# Varying a minibinder against a PadR family regulator

The starting design is a helical minibinder of 80 residues, set against a PadR family transcriptional regulator from Halonotius. All the structures and binding effects described here come from computation, not measurement.

Target sequence: MNDLSAFQRDLLFVVVSLDDPYGLGIKSELEAYQDREINPGQLYPNLNELAERGYLDKQQQDKRTNRYVPTEKTRRELATRRQWEAERLDEQTPEAIAQ

Starting binder sequence: QSSSEDILLSREEFERAEEAFEKAESGEELKPVAEFFARRVRSPKIRRHLEQFLEARSLSDELLSEFLEAIIFEIERELQ

Modelled complex:
């Protein structure tokens, strides 16, 4: 995770949130989050790099387009990152405060 | 939105364009396929993807093919 760019980390969070993580689905979801158009020339090379580095499993079974399935490495590292972020932001949640 | 306003092509036309995609050997041969769909698909989201494909200048032929394949996948889903 520490060896990834901010764009690549955002990509991983988007991918784990999708039921069907194909390239254009990932693109559309990231565009909604960043409120900007994502260039395919930025998107596809980064998805393929993440697959080469073991963060994603690139699959093309009975479908015509590639799917980018998060690996267990990704799920573990994102959970660690989220905990680190929560510690910096004081992990107290709004529902815990309201009690 | 009705499918008749979003997609203006028959299943047969789609299959012929898909065949042309499969026969393409370079990014330049992919352009006519994207242009064919751009004239026949009215969905704003899909049209923007096709425009980005046609505007792409720095993608390898492999990545261009992967991008267009994903667009064709979305088009097929709207035909169903």
């Amino acid at each position: 995770m520490n060896d990834l760019s901010a764009f690549q980390r955002d990509l991983l969070f988007v991918v784990v949130s999708l039921d069907d993580p194909y390239g254009l689905g990932i693109k559309s979801e990231l565009e909604a989050y960043q409120d900007r158009e994502i260039n395919p020339g930025q998107l596809y090379p980064n998805l393929n790099e993440l697959a080469e580095r073991g963060y994603l499993d690139k699959q093309q079974q009975d479908k015509r387009t590639n799917r980018y399935v998060p690996t267990e490495k990704t799920r573990r590292e994102l959970a660690t990152r989220r905990q680190w972020e929560a510690e910096r932001l004081d992990e107290q949640t709004p529902e815990a405060i309201a009690q | 939105q009705s499918s008749s306003e979003d997609i203006l092509l028959s299943r047969e036309e789609f299959e012929r364009a898909e065949e042309a995609f499969e026969k393409a050997e370079s990014g330049e041969e992919l352009k006519p396929v994207a242009e064919f769909f751009a004239r026949r698909v009215r969905s704003p989201k899909i049209r923007r993807h096709l425009e980005q494909f046609l505007e792409a200048r720095s993608l390898s032929d492999e990545l261009l093919s992967e991008f267009l394949e994903a667009i064709i996948f979305e088009i097929e889903r709207e035909l169903q």

The binder meets the target mainly through helix 4. Its F67, A70 and I71 gather around the target's L24, while its F73 and E74 rest against the target's Y22. Binder E66 forms a salt bridge with target K58, and binder E69 lies along the target loop bearing R64 and T65. From helix 3 and the following loop, the binder's Q52 and L59 reach the target's P40.

Each step makes an edit to the incumbent, the best design so far, and is judged against it.

## Step 1: E74N

Predicted binding after E74N is weaker. On binder helix 4, E74 hydrogen-bonds to the target's Y22 and leans on both that ring and L24. The shorter, neutral asparagine cannot be placed reliably in the model, so what becomes of those contacts is uncertain. E74 stays.

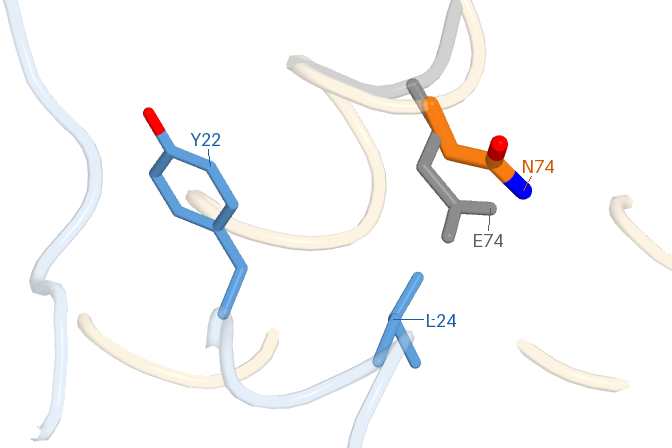
E74N beside target Y22 and L24, with the old side chain in gray, the new one in orange and target residues in blue. In every panel, a dashed line is a polar contact in that particular model; the text counts only contacts that most of the models share.

## Step 2: Q52E

In this model, Q52E appears to leave the binder about as good at binding as before. Glutamate turns a hydrogen bond with target K27 into a salt bridge, but loses the bond to the target's I38 backbone and brings negative charge near its E31 and E37. The gains and costs may cancel, and the incumbent keeps Q52.

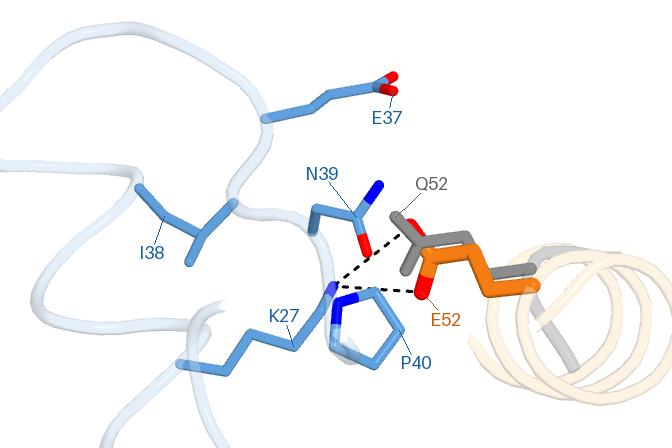
Q52E with target K27, E37, I38 and P40.

## Step 3: A70V

The predicted verdict on A70V is a setback. Alanine touches only the target's L24, whereas valine also reaches its Y22, and binder E74 stops packing against that ring. The branched, nonpolar side chain may disturb its neighbors while offering little in return, and it is not kept.

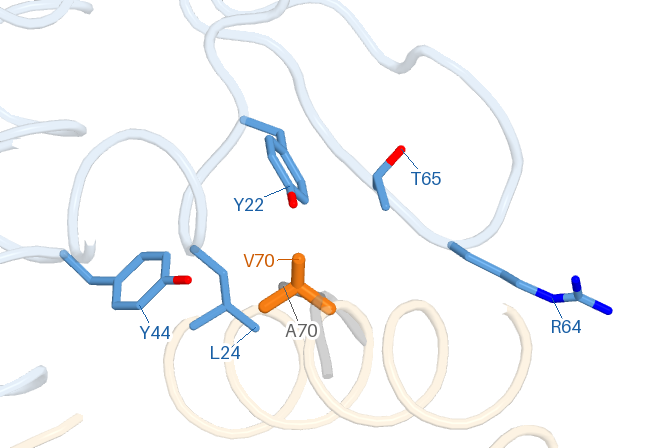
A70V among target Y22, L24, Y44 and T65.

## Step 4: F67W

Modelled binding after F67W is far worse than the incumbent's. Phenylalanine on binder helix 4 nestles among the target's L24, P40 and Y44, a largely nonpolar patch suited to an aromatic ring. Tryptophan has no well-defined placement, perhaps because its double ring is too large. F67 remains.

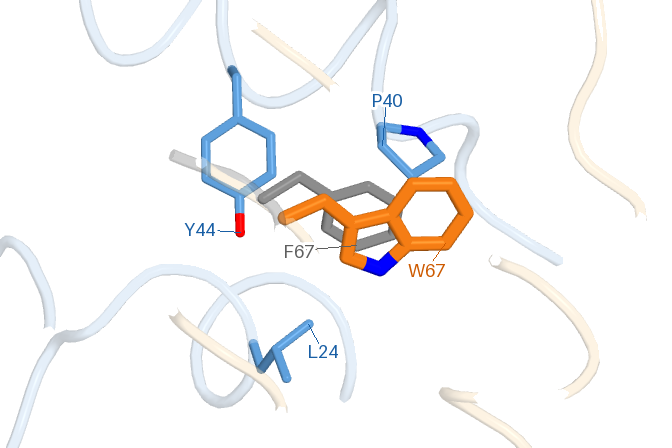
F67W with target L24, P40 and Y44.

## Step 5: E69K

With E69K in place, predicted binding appears enhanced. Glutamate hydrogen-bonds to target Q60 and lies against the loop at R64 and T65. Lysine gives up Q60, but extends the packing to target K63 and hydrogen-bonds to the backbone of target R64. Elsewhere, binder K45 gains a hydrogen bond to target S28, and binder L59 reaches target P45.

Charge alone would argue against lysine beside two basic residues, so its reach and backbone bond are the likelier explanation. E69K joins the incumbent.

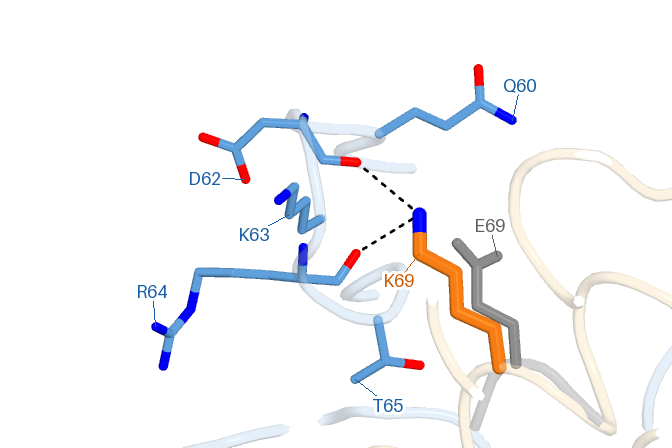
E69K alongside target Q60, K63, R64 and T65.

## Step 6: Q52Y

Q52Y is predicted to weaken binding. Tyrosine keeps a hydrogen bond to target E37 and settles against N39 and P40, but drops glutamine's bonds to the target's K27 and I38 backbone. A rigid ring probably cannot serve as many polar partners here as a flexible amide, and Q52 is retained.

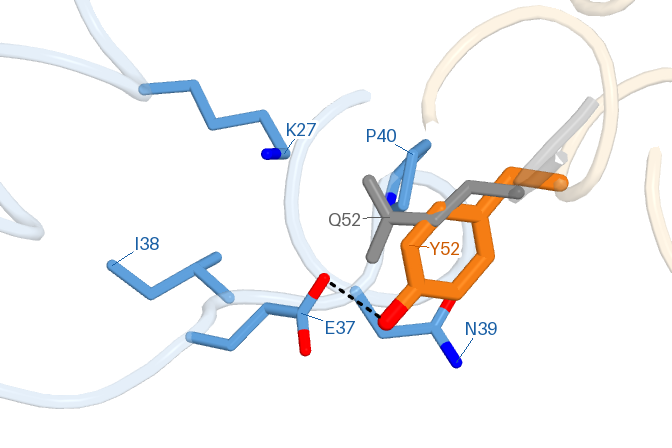
Q52Y near target K27, E37, I38, N39 and P40.

## Step 7: F67M

Computed binding after F67M is much weaker. Methionine still meets the target's P40 and Y44 but loses L24, and the binder's Q52 and L59 also shed contacts. A thin, flexible chain seems unable to span this patch as the ring does, so the incumbent stands.

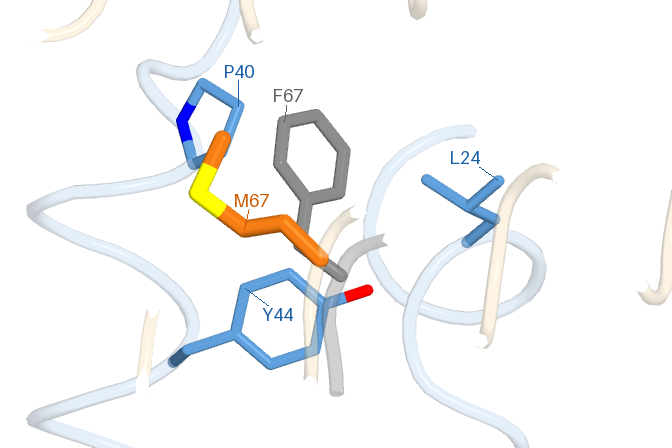
F67M against target L24, P40 and Y44.

## Step 8: F67Y

In the model, F67Y appears to make the design a worse binder. Tyrosine touches the same target residues as phenylalanine, although binder E74 loses its packing against target Y22. The added hydroxyl may be awkward in these nonpolar surroundings, but the contacts do not settle the matter. Phenylalanine stays.

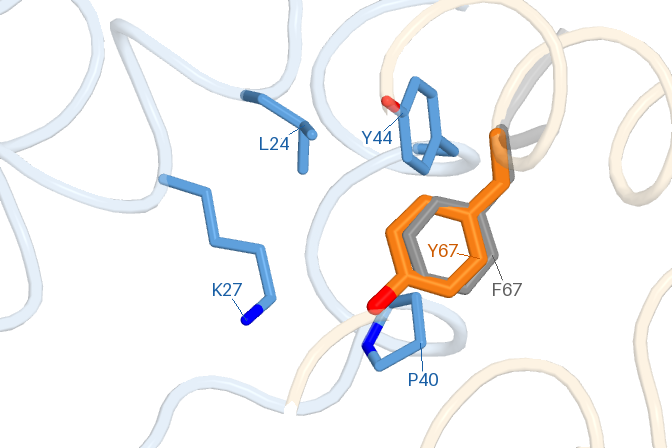
F67Y with target L24, K27, P40 and Y44.

## Step 9: I71L

For I71L, the prediction is a large setback. Both isomers touch target L24 from helix 4, so the direct contact does not explain it. Other contacts shift: binder Q52 loses target E37, binder L59 loses target P45, and binder R48 pairs with target E31 while nearing the like-charged K27. Moving the side chain's branch may alter how the binder sits. I71 is kept.

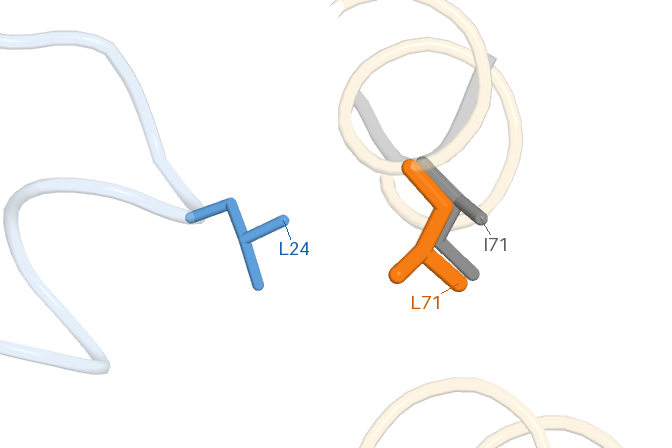
I71L next to target L24.

## Step 10: E74Y

Binding after E74Y is expected to fall below the incumbent's. Tyrosine retains contact with target L24 but loses both the hydrogen bond and the packing with target Y22. The binder's F67 and A70 also come away from L24, suggesting that the ring unsettles this cluster. A new salt bridge from binder R77 to target D20 apparently does not compensate, and the edit is dropped.

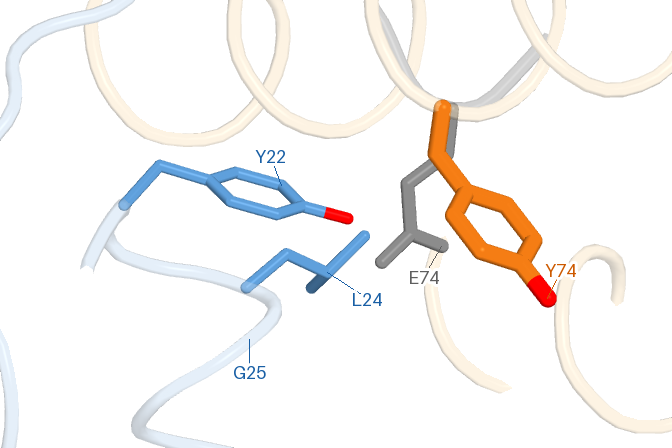
E74Y beside target Y22, L24 and G25.

## Step 11: E66D

In the presence of E66D, modelled binding appears greatly enhanced. Aspartate, one carbon shorter, preserves the salt bridge to target K58, the hydrogen bond to target N66 and the packing against target Y44, while giving up the bond to Y68. Binder E62 now also pairs with K58, and binder L63 reaches target N48. The shorter acid may let this end of helix 4 sit closer. The incumbent now carries E69K + E66D.

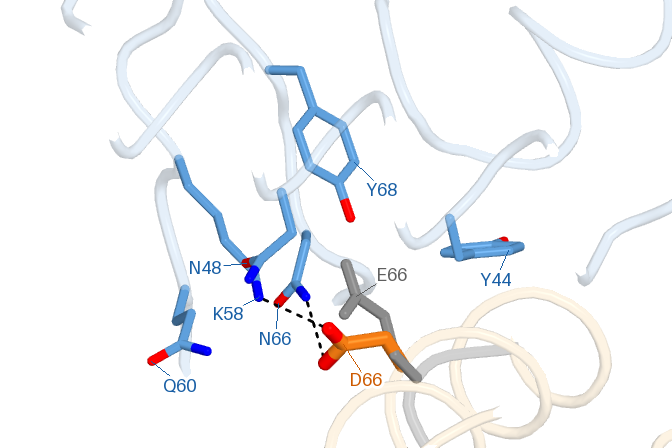
E66D among target Y44, N48, K58, N66 and Y68.

## Step 12: L59F

L59F is computed to weaken binding sharply. From the binder loop before helix 4, leucine covers the target's P40, G41 and P45. Phenylalanine misses P45, and the contacts just gained by binder E62 and L63 vanish. A ring may fit this proline and glycine surface poorly and prop the nearby helix away. Leucine remains.

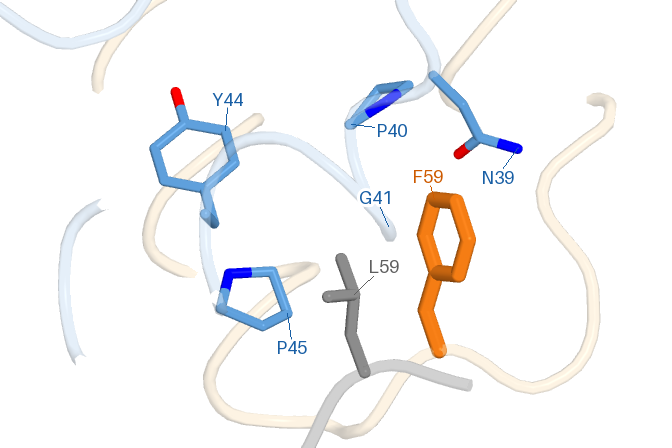
L59F with target P40, G41 and P45.

## Step 13: A70D

Predicted binding after A70D is stronger. Aspartate keeps alanine's contact with target L24, adds Y22, and hydrogen-bonds to the target's Y44 and the backbone of G23 and L24. Those last two residues begin a helix, where free backbone NH groups typically welcome a carboxylate. Valine also reached Y22 yet fared worse, which points to the polar bonds as the source of the gain. A70D is carried forward.

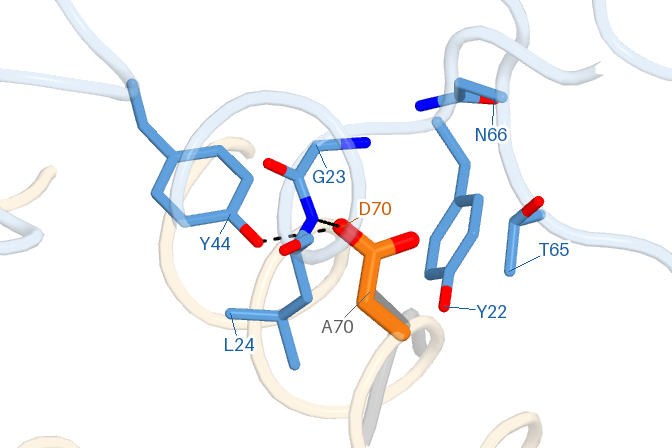
A70D near target Y22, G23, L24 and Y44.

## Step 14: E74N

On this incumbent, E74N appears to leave modelled binding about the same. Asparagine holds the hydrogen bond to target Y22, though it loses glutamate's packing there and on target L24. The same edit was a setback in step 1, so the edits adopted since may have reduced the binder's reliance on this position. With no clear gain, E74 stays.

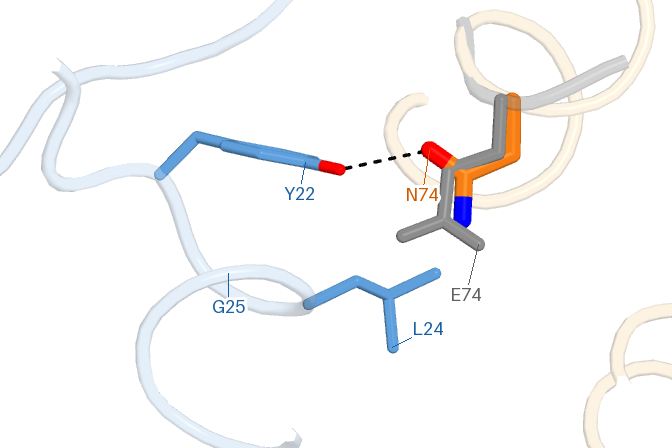
E74N with target Y22, L24 and G25.

## Step 15: D70H

The computed result for D70H is a major setback. Histidine touches more of the target, including T65, and hydrogen-bonds to its Y44 and the backbone of G23 and N66. However, the bond to the target's L24 backbone disappears, as does binder K69's bond to target R64. The bulkier, mostly neutral ring probably caps the target helix less well, and D70 is retained.

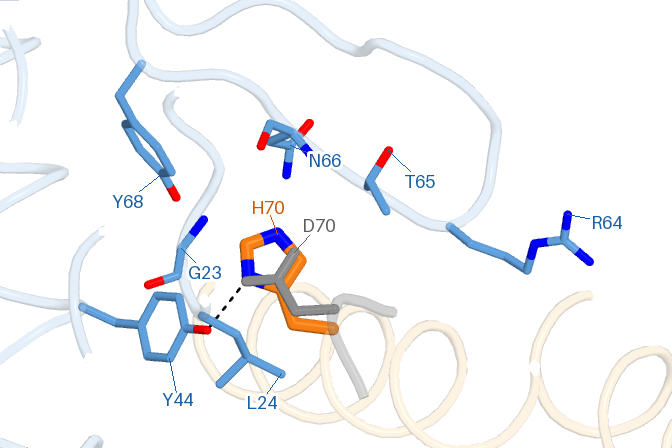
D70H among target G23, L24, Y44, T65 and N66.

## Step 16: L59Y

Predicted binding after L59Y is worse than the incumbent's. Tyrosine finds a hydrogen bond to target N39 and still touches G41, but leaves both P40 and P45. As with phenylalanine, binder L63 loses target N48, again suggesting that an aromatic ring fits poorly here. The edit is set aside.

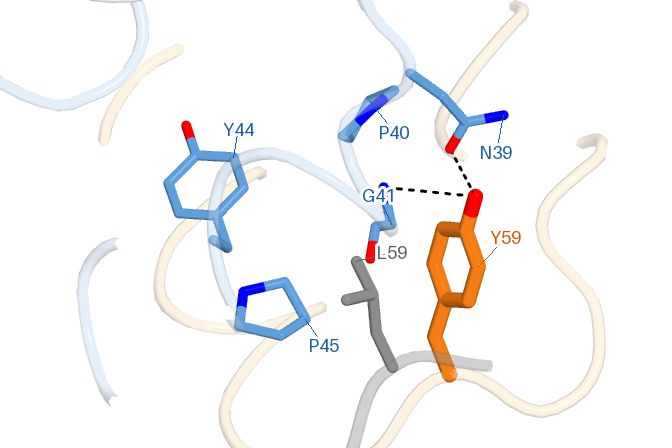
L59Y beside target N39, P40, G41 and P45.

## Step 17: D66Q

With D66Q, computed binding appears greatly diminished. Glutamine stays against target Y44 and bonds to Y68, but forfeits the salt bridge to target K58 and the hydrogen bond to target N66. Binder L63 also loses target N48. The edit removes charge and adds length, and both may contribute. Aspartate stays.

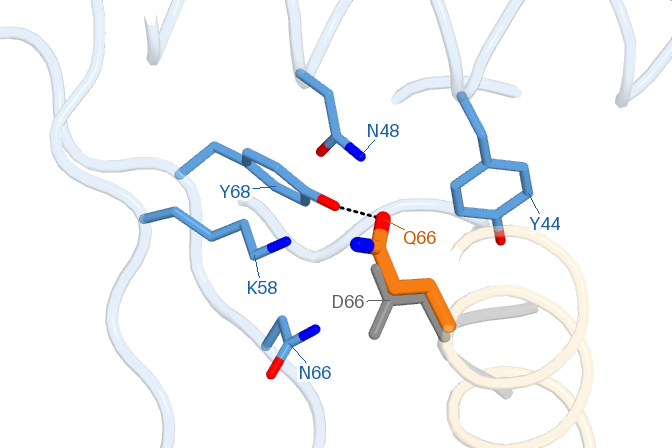
D66Q with target Y44, N48, K58, N66 and Y68.

## The final design

The best design overall carries E66D + E69K + A70D, all on helix 4. It is predicted to bind far better than the start, and its interface is modelled with confidence.

Final binder sequence: QSSSEDILLSREEFERAEEAFEKAESGEELKPVAEFFARRVRSPKIRRHLEQFLEARSLSDELLSDFLKDIIFEIERELQ

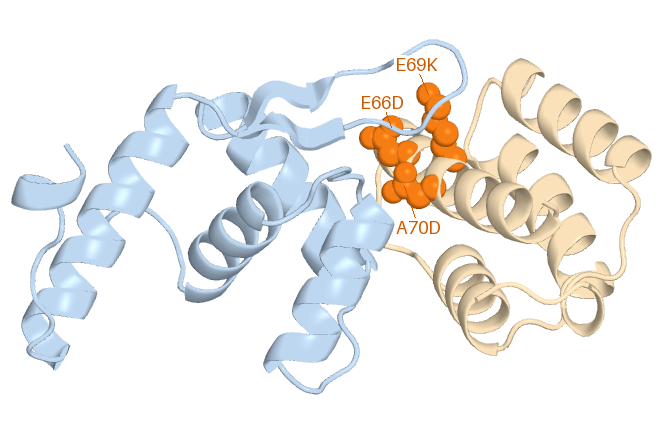
The whole final complex, with the target in pale blue, the binder in pale orange and the side chains that differ from the start as orange spheres.

## What this target wants from a binder

The predictions favor a closely fitted nonpolar center: binder F67 across the target's L24, P40 and Y44, binder I71 against L24, and binder L59 over the target's P40, G41 and P45.

Around that center, they favor short acids at binder positions 66 and 70, one pairing with target K58 and the other meeting the target backbone at G23 and L24. Lysine at binder position 69 suits the target's R64 loop. The edges allow some choice among polar side chains, with glutamine or glutamate at binder position 52, and glutamate at 74 or, once the three helix 4 edits are present, asparagine.

The changes to avoid in the binder, by these predictions, are aromatic rings at 59, tyrosine at 52 or 74, valine or histidine at 70, and a longer, neutral side chain at 66. Seemingly conservative swaps in the center also deserve caution, since tyrosine, methionine and tryptophan at 67 and leucine at 71 all lower predicted binding.